Mutations in a minibinder against a lipoyl-binding domain

The binder covered a patch of strands and adjoining loops on a lipoyl-binding domain-containing protein from unclassified Candidatus Rokubacteria. Nonpolar side chains lay among charged ones on this surface, which faced both helices of the 65-residue binder. All structures and outcomes below are computational predictions, untested by experiment.

Target sequence: MATVERYRFPPDLWYESREHLWVRVERGDAGGAAPDVGRDGAPTVTIGIDEMGQEALGEVVYVDLLGAGAAVRRGAALGSLEAEKMVRPVLAPVSGTLLDVNDALLAAPRLLNSDPYGAGWLVRIRASRWEAERADLLHGDEAVAAWARRELEAER

Starting binder sequence: SIEYMSMEEFKAKRKEFDKFMDKFKDIPPGDLTPEQRKEIEKQEAVMKKFRQIKVATDLEERRKR

Predicted complex (target, then binder):
């Protein structure tokens, strides 16, 4: 696990560095290391906001997300967040089809603040271009820690 | 052309919406009249539009950096 100052970055996640999104590749029903994949081999990924991102937002008041079945391209908006400090888009970190939307978060937006890596997840996507698109995501404790340090230095 | 909305302007719109919704704070959702539901839905749609404008403003500001 990477920890920089008070911010935690759980291992086994991929990070979209510009938007402070985490991406978890979900495991299959067998519970092994193999990802949960559909018929075409595309994995299921869960998307959320990392701990630095949720702090920058402040208290989240409203979450708006596309529904299951919606197709998105990487970089397109899949929703928006209204919070104390800003209103921002949720830009898709990967291309694919939305499989699931976190209804608990829609009903209780502050879950994004209190449990950003757990109950505060946003959507699950069938990531149709995962192998190509993961190249643009950060992975591994050293890379994540180096990035987080640069982000904090830029804020000073 | 993209409409512009500052965070200060957006907060003012949110405050107006919250003041409107305060009128219904003591009414269970199932007890709202059809007219009240329509007006709430209208104001929710207006607020959604303001969020969209604010998002567009943010994206435009990001491009300038």
């Amino acid at each position: 696990m990477a920890t920089v100052e008070r911010y935690r970055f759980p291992p086994d996640l991929w990070y979209e560095s510009r938007e402070h999104l985490w991406v978890r590749v979900e495991r299959g029903d067998a519970g092994g290391a193999a990802p949960d994949v559909g018929r075409d081999g595309a994995p299921t990924v869960t998307i959320g906001i990392d701990e630095m991102g949720q702090e920058a937002l402040g208290e989240v008041v409203y979450v708006d997300l596309l529904g299951a079945g919606a197709a998105v391209r990487r970089g397109a908006a899949l929703g928006s967040l209204e919070a104390e400090k800003m209103v921002r888009p949720v830009l898709a970190p990967v291309s694919g089809t939305l499989l699931d939307v976190n209804d608990a978060l829609l009903a209780a937006p502050r879950l994004l603040n209190s449990d950003p890596y757990g109950a505060g997840w946003l959507v699950r996507i069938r990531a149709s271009r995962w192998e190509a698109e993961r190249a643009d995501l950060l992975h591994g404790d050293e890379a994540v820690a180096a990035w987080a340090r640069r982000e904090l230095e830029a804020e000073r | 052309s993209i409409e512009y909305m500052s965070m200060e302007e957006f907060k003012a719109k949110r405050k107006e919406f919250d003041k409107f919704m305060d009128k219904f704070k003591d009414i269970p959702p199932g007890d709202l009249t059809p007219e009240q539901r329509k007006e709430i839905e209208k104001q929710e749609a207006v607020m959604k539009k303001f969020r969209q404008i604010k998002v567009a403003t943010d994206l435009e500001e990001r491009r300038k950096r």

The target's strands contributed Y62, E82, M86, V87, R88, P89 and L91, and its loops contributed E19 and K85. The binder met them with M7, F10 and R14 on helix 1 and R51, K54, V55, L59 and R62 on helix 2. Each mutant was made from, and compared with, the best design so far, called the incumbent. All mutations were in the binder.

Incorporating R14L was predicted to reduce affinity sharply. R14 had formed a salt bridge with target E82, which leucine cannot do, and the mutant could not be placed reliably on the target. The charge pair appeared to anchor helix 1.

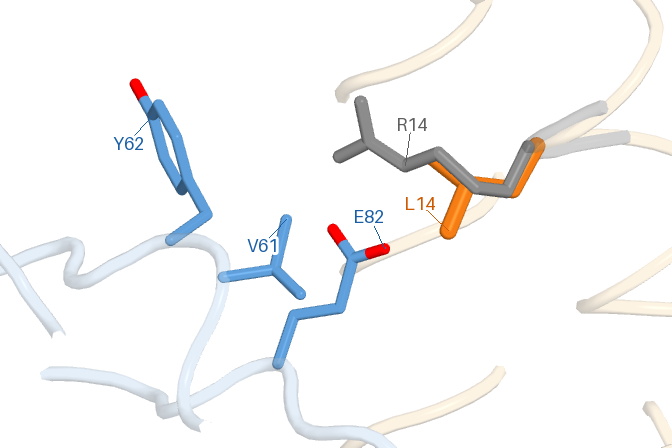
R14L near target V61, Y62 and E82, overlaid on the earlier design's pose, with the old side chain gray, the new one orange and target residues blue. The close-ups each come from a single predicted structure, whose polar contacts are dashed; the discussion ignores those that don't recur across predictions.

The D31E/K54M mutant engaged the target more strongly than the incumbent in the model, and replaced it. Loop position 31 had no lasting target contact with either residue. M54 lay against target V87, as K54 had. An uncharged chain plausibly suited that nonpolar neighbor better, although the mutations were not tested separately.

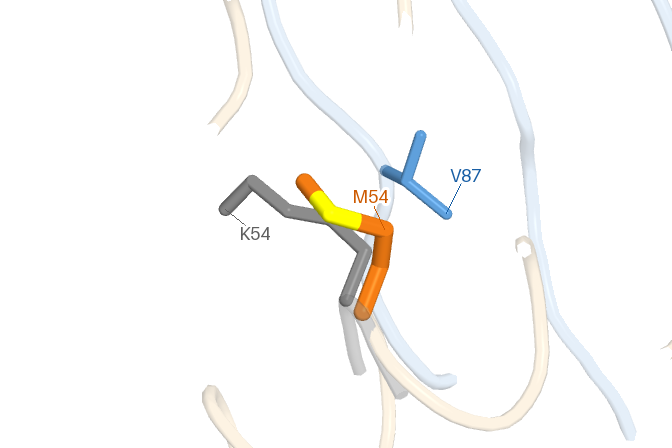
K54M beside target V87.

The computed effect of R51V/V55W was to destabilize the complex. R51 had rested on target Y62, E82 and V87 and formed a salt bridge with E82, whereas valine only grazed the surface. W55 kept the contact with target P89, added A77 and R88, and hydrogen-bonded to S80, while binder D58 lost touch with P89. The added contacts may not have offset the lost salt bridge.

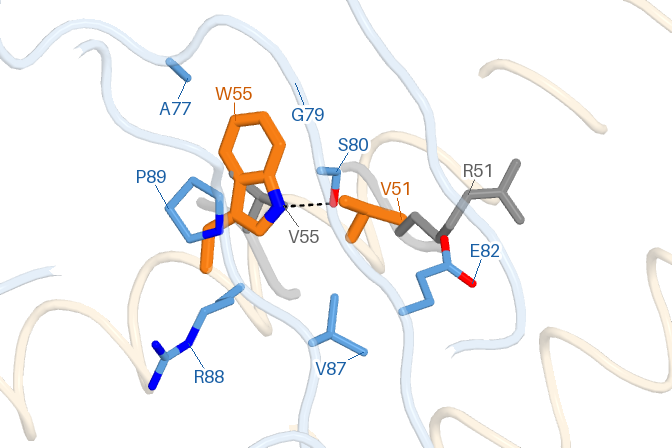
R51V and V55W with target A77, G79, S80, E82, V87, R88 and P89.

R14W/R62K produced much looser predicted binding than the incumbent, with no dependable pose. Tryptophan removed the charge facing target E82. Lysine retained the charge with which R62 had paired with target E19, but its own effect could not be separated.

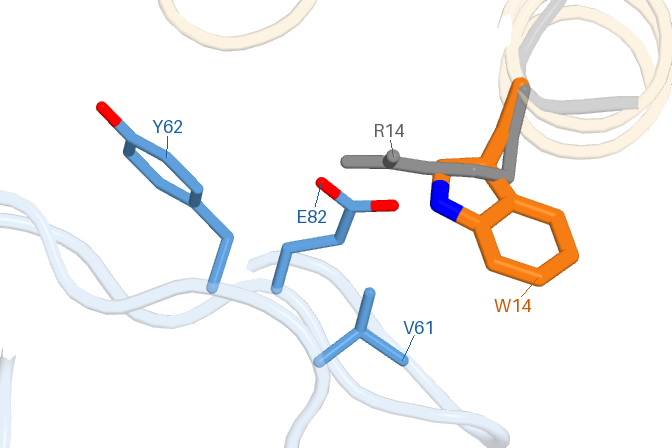
R14W near target V61, Y62 and E82, overlaid on the earlier design's pose.

The R14V mutant lost heavily on predicted affinity. Valine scarcely reached target E82, and binder R51 also stopped packing against E82 and V87. Losing the salt bridge thus seemed to disturb helix 2 as well.

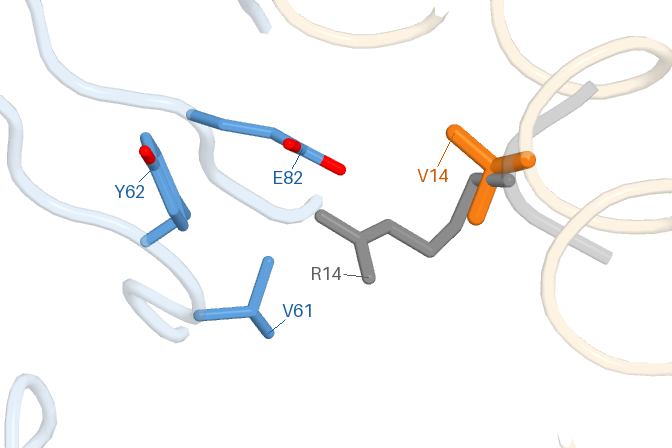
R14V near target V61, Y62 and E82.

With K23Q/M54L, the binder likely ranked alongside the incumbent, which was retained. Position 23, on helix 1, made no consistent target contact before or after. Leucine covered target V87 as methionine had, suggesting that either nonpolar chain could serve.

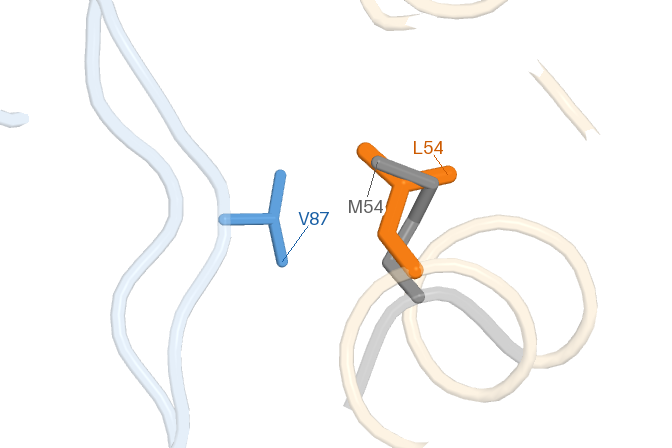
M54L beside target V87.

Incorporating R14V/R62D was predicted to reduce affinity greatly, and no credible pose emerged. Both arginine salt bridges were removed, and aspartate would be expected to repel target E19. R14V alone had already been very damaging, so the cost of R62D remained unclear.

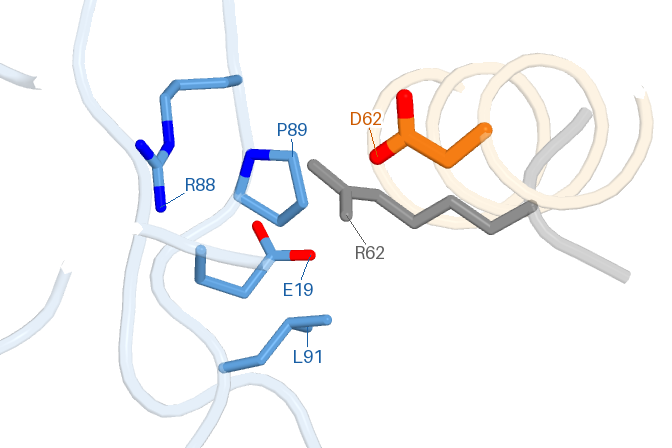
R62D with target E19, R88, P89 and L91.

The L59A mutant engaged the target far less strongly than the incumbent in the model. L59 had sat against target P89, while alanine kept no stable contact. A methyl group was apparently too short to reach this nonpolar surface.

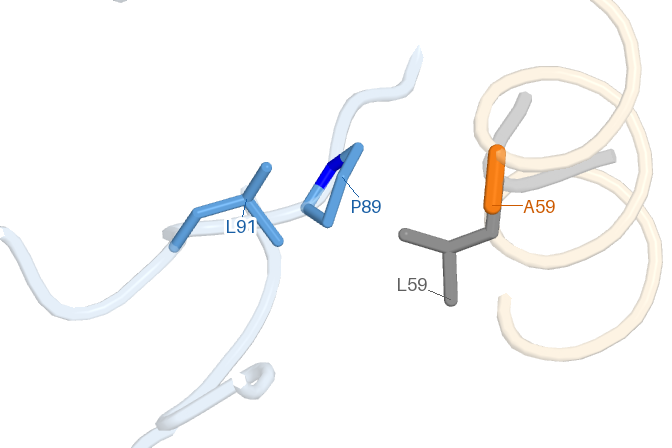
L59A near target P89 and L91.

The computed effect of R14A/R62H was severe destabilization, leaving the binder's placement uncertain. Alanine could not pair with target E82, and the shorter, mostly neutral histidine was an unlikely substitute for R62 at target E19 and L91. The loss of R14 may have been sufficient.

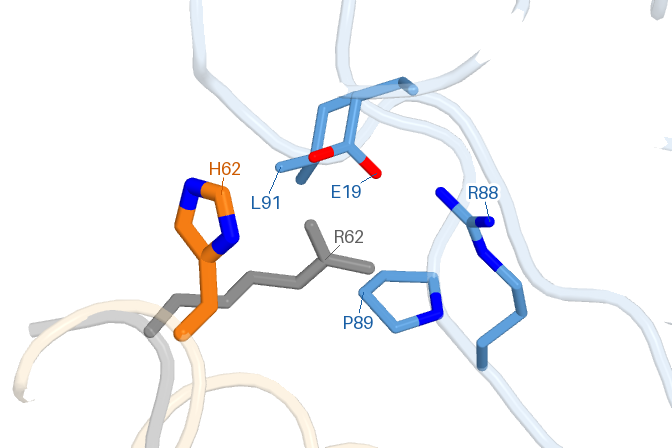
R62H with target E19, R88, P89 and L91.

F10W/D58N produced looser predicted binding. W10 kept phenylalanine's contacts with target E82 and V87, and N58 added target R88 to the existing P89 contact. Elsewhere, R14 gained packing against E82, but K11 lost its hydrogen bond to the backbone of target E84, and R51 ceased packing against E82 and V87. The bulkier ring may have crowded this region, though neither mutation was isolated.

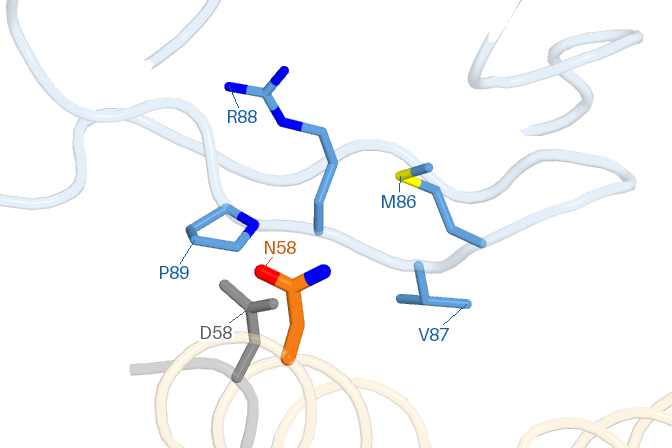
D58N with target M86, V87, R88 and P89.

The R51K/R62S mutant lost on predicted affinity. K51 kept the salt bridge to target E82, formed another to D64 and hydrogen-bonded to S80, but no longer touched target Y62. Binder K11 gained packing against target E84. S62 only brushed target E19, giving up the salt bridge and the L91 contact. Those losses may have outweighed the gains.

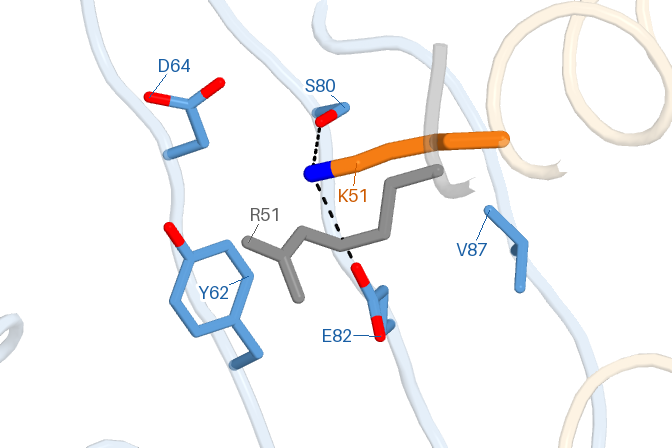
R51K with target Y62, D64, S80, E82 and V87.

With D58Y, the binder likely ranked above the incumbent, and this mutant was carried forward. Aspartate had touched only target P89. Tyrosine lay across E19, R88 and P89 and hydrogen-bonded to E19, so its ring and hydroxyl both seemed suited to this partly polar surface. Binder R62 exchanged one nearby positive charge, target R88, for another, R18, with which it also made a backbone hydrogen bond. K11 gained packing against target E84.

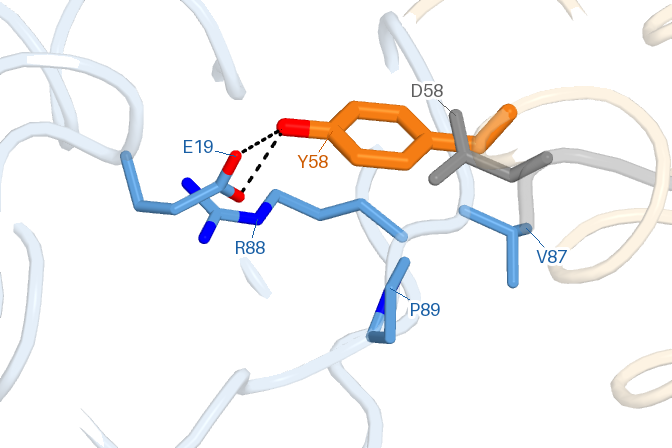
D58Y with target E19, V87, R88 and P89.

Incorporating R62Y was predicted to leave affinity about the same, and the incumbent stood. The tyrosine kept the backbone hydrogen bond to target R18 and the packing against R18, E19 and L91. It lost the E19 salt bridge, but replaced the like-charge encounter with R18 by a further hydrogen bond, plausibly an even trade. Binder R65 gained a backbone hydrogen bond to R18, while K11 lost its packing on E84.

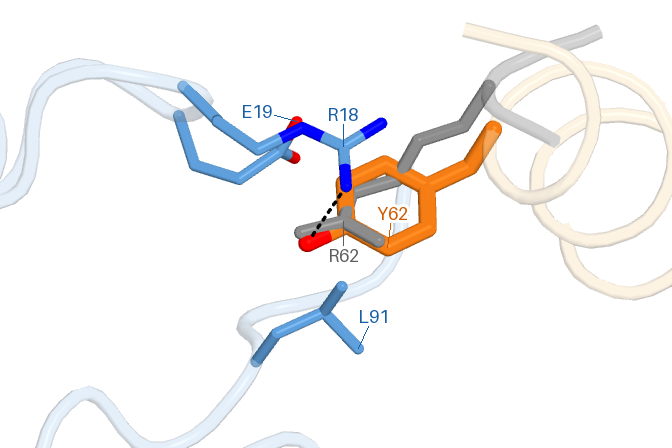
R62Y with target R18, E19 and L91.

The K11R mutant engaged the target about as strongly as the incumbent in the model and was not adopted. Arginine preserved the hydrogen bond from helix 1 to the backbone of target E84, though not the packing against that residue. Either donor appeared adequate.

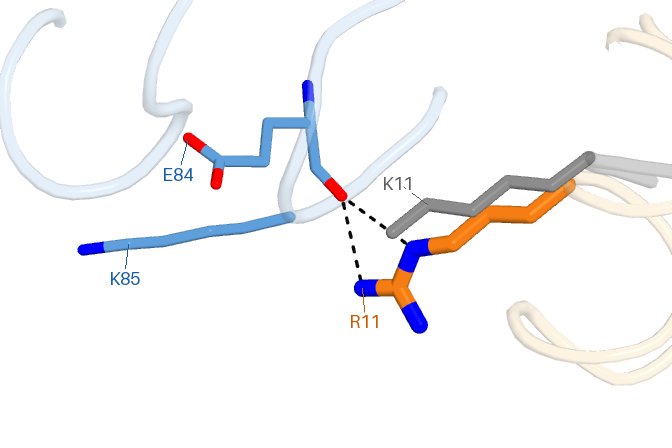
K11R near target E84 and K85.

The computed effect of L59W was to destabilize the complex severely. Tryptophan still contacted target P89 and L91, but binder Y58 lost its packing on target E19, and R62 its backbone hydrogen bond to R18. The large ring probably wedged this end of helix 2 away from the target.

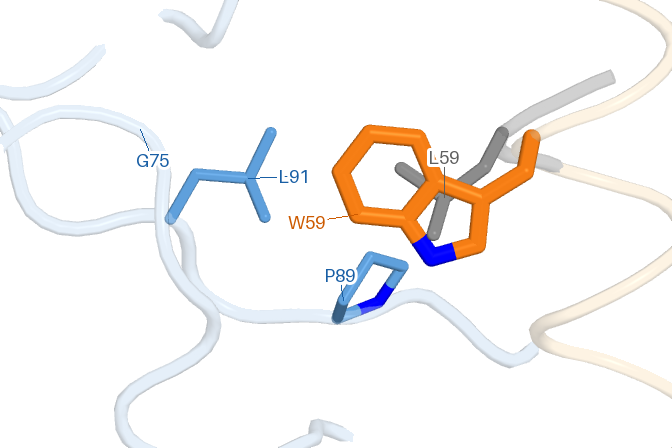
L59W with target G75, P89 and L91.

R65A produced roughly equivalent predicted binding, leaving the incumbent in place. The C-terminal arginine had been close to the like charge of target R18, which alanine hardly touched. Any repulsion at this loop position was presumably minor.

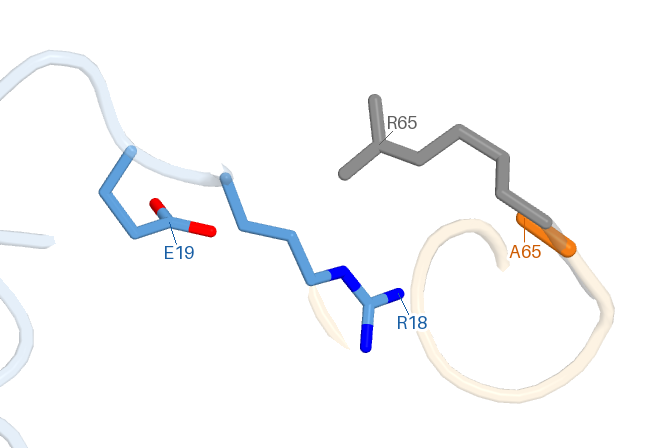
R65A near target R18 and E19.

The A12E/M54I mutant lost on predicted affinity. Position 12, on helix 1, had no persistent target contact in either form, and isoleucine still met target V87, so the contacts did not explain the result. Isoleucine's beta branch may have fitted the helix less well, but A12E could also have been responsible.

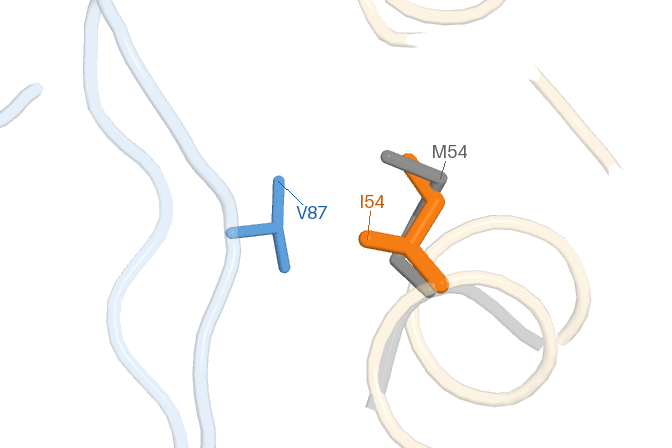
M54I beside target V87.

With R51Q/L59V, the binder likely ranked below the incumbent. Q51 hydrogen-bonded to target S80 but gave up the E82 salt bridge and the contacts with target Y62 and V87. V59 left L91 and only skimmed P89, and binder R65 was no longer near target R18. Either shortened side chain could have accounted for the decline.

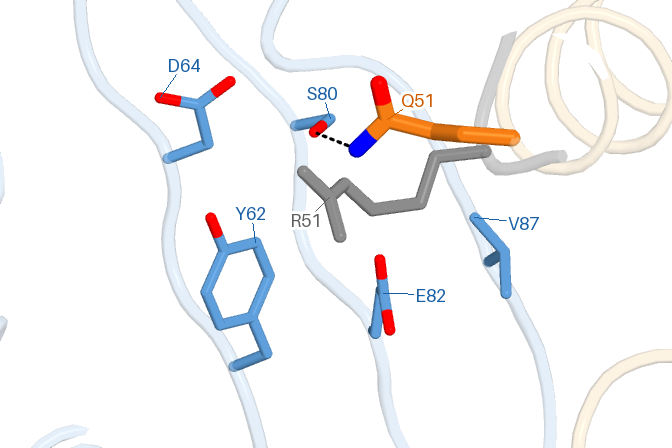
R51Q with target Y62, D64, S80, E82 and V87.

The best design overall carried D31E, K54M and D58Y. It was predicted to bind far better than the starting design, with a confidently modelled interface.

Final binder sequence: SIEYMSMEEFKAKRKEFDKFMDKFKDIPPGELTPEQRKEIEKQEAVMKKFRQIMVATYLEERRKR

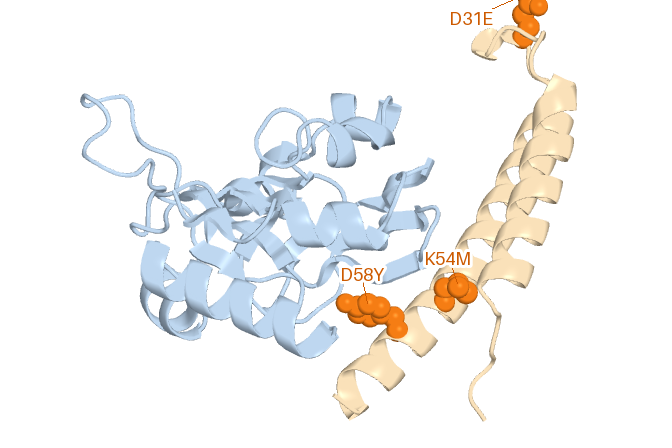
The final complex, with the target pale blue, the binder pale orange and the side chains that differ from the start shown as orange spheres.

The predictions favored arginine at binder positions 14 and 51, both paired with target E82. The evidence was firmest for R14, since R51 was only changed alongside other residues. Along target V87, P89 and L91, they favored nonpolar side chains of matching size: methionine or leucine at 54, and leucine at 59. M7, F10 and V55 completed this surface but were never varied alone. Tyrosine was preferred at 58, where it could span target E19, R88 and P89. Position 62 accepted arginine or tyrosine, both large enough to reach the R18–E19 loop and L91. Position 11 accepted lysine or arginine, and the side chain at 65 seemed dispensable. The clearest things to avoid, on these predictions, were a nonpolar residue at 14 and a side chain much smaller or larger than leucine at 59.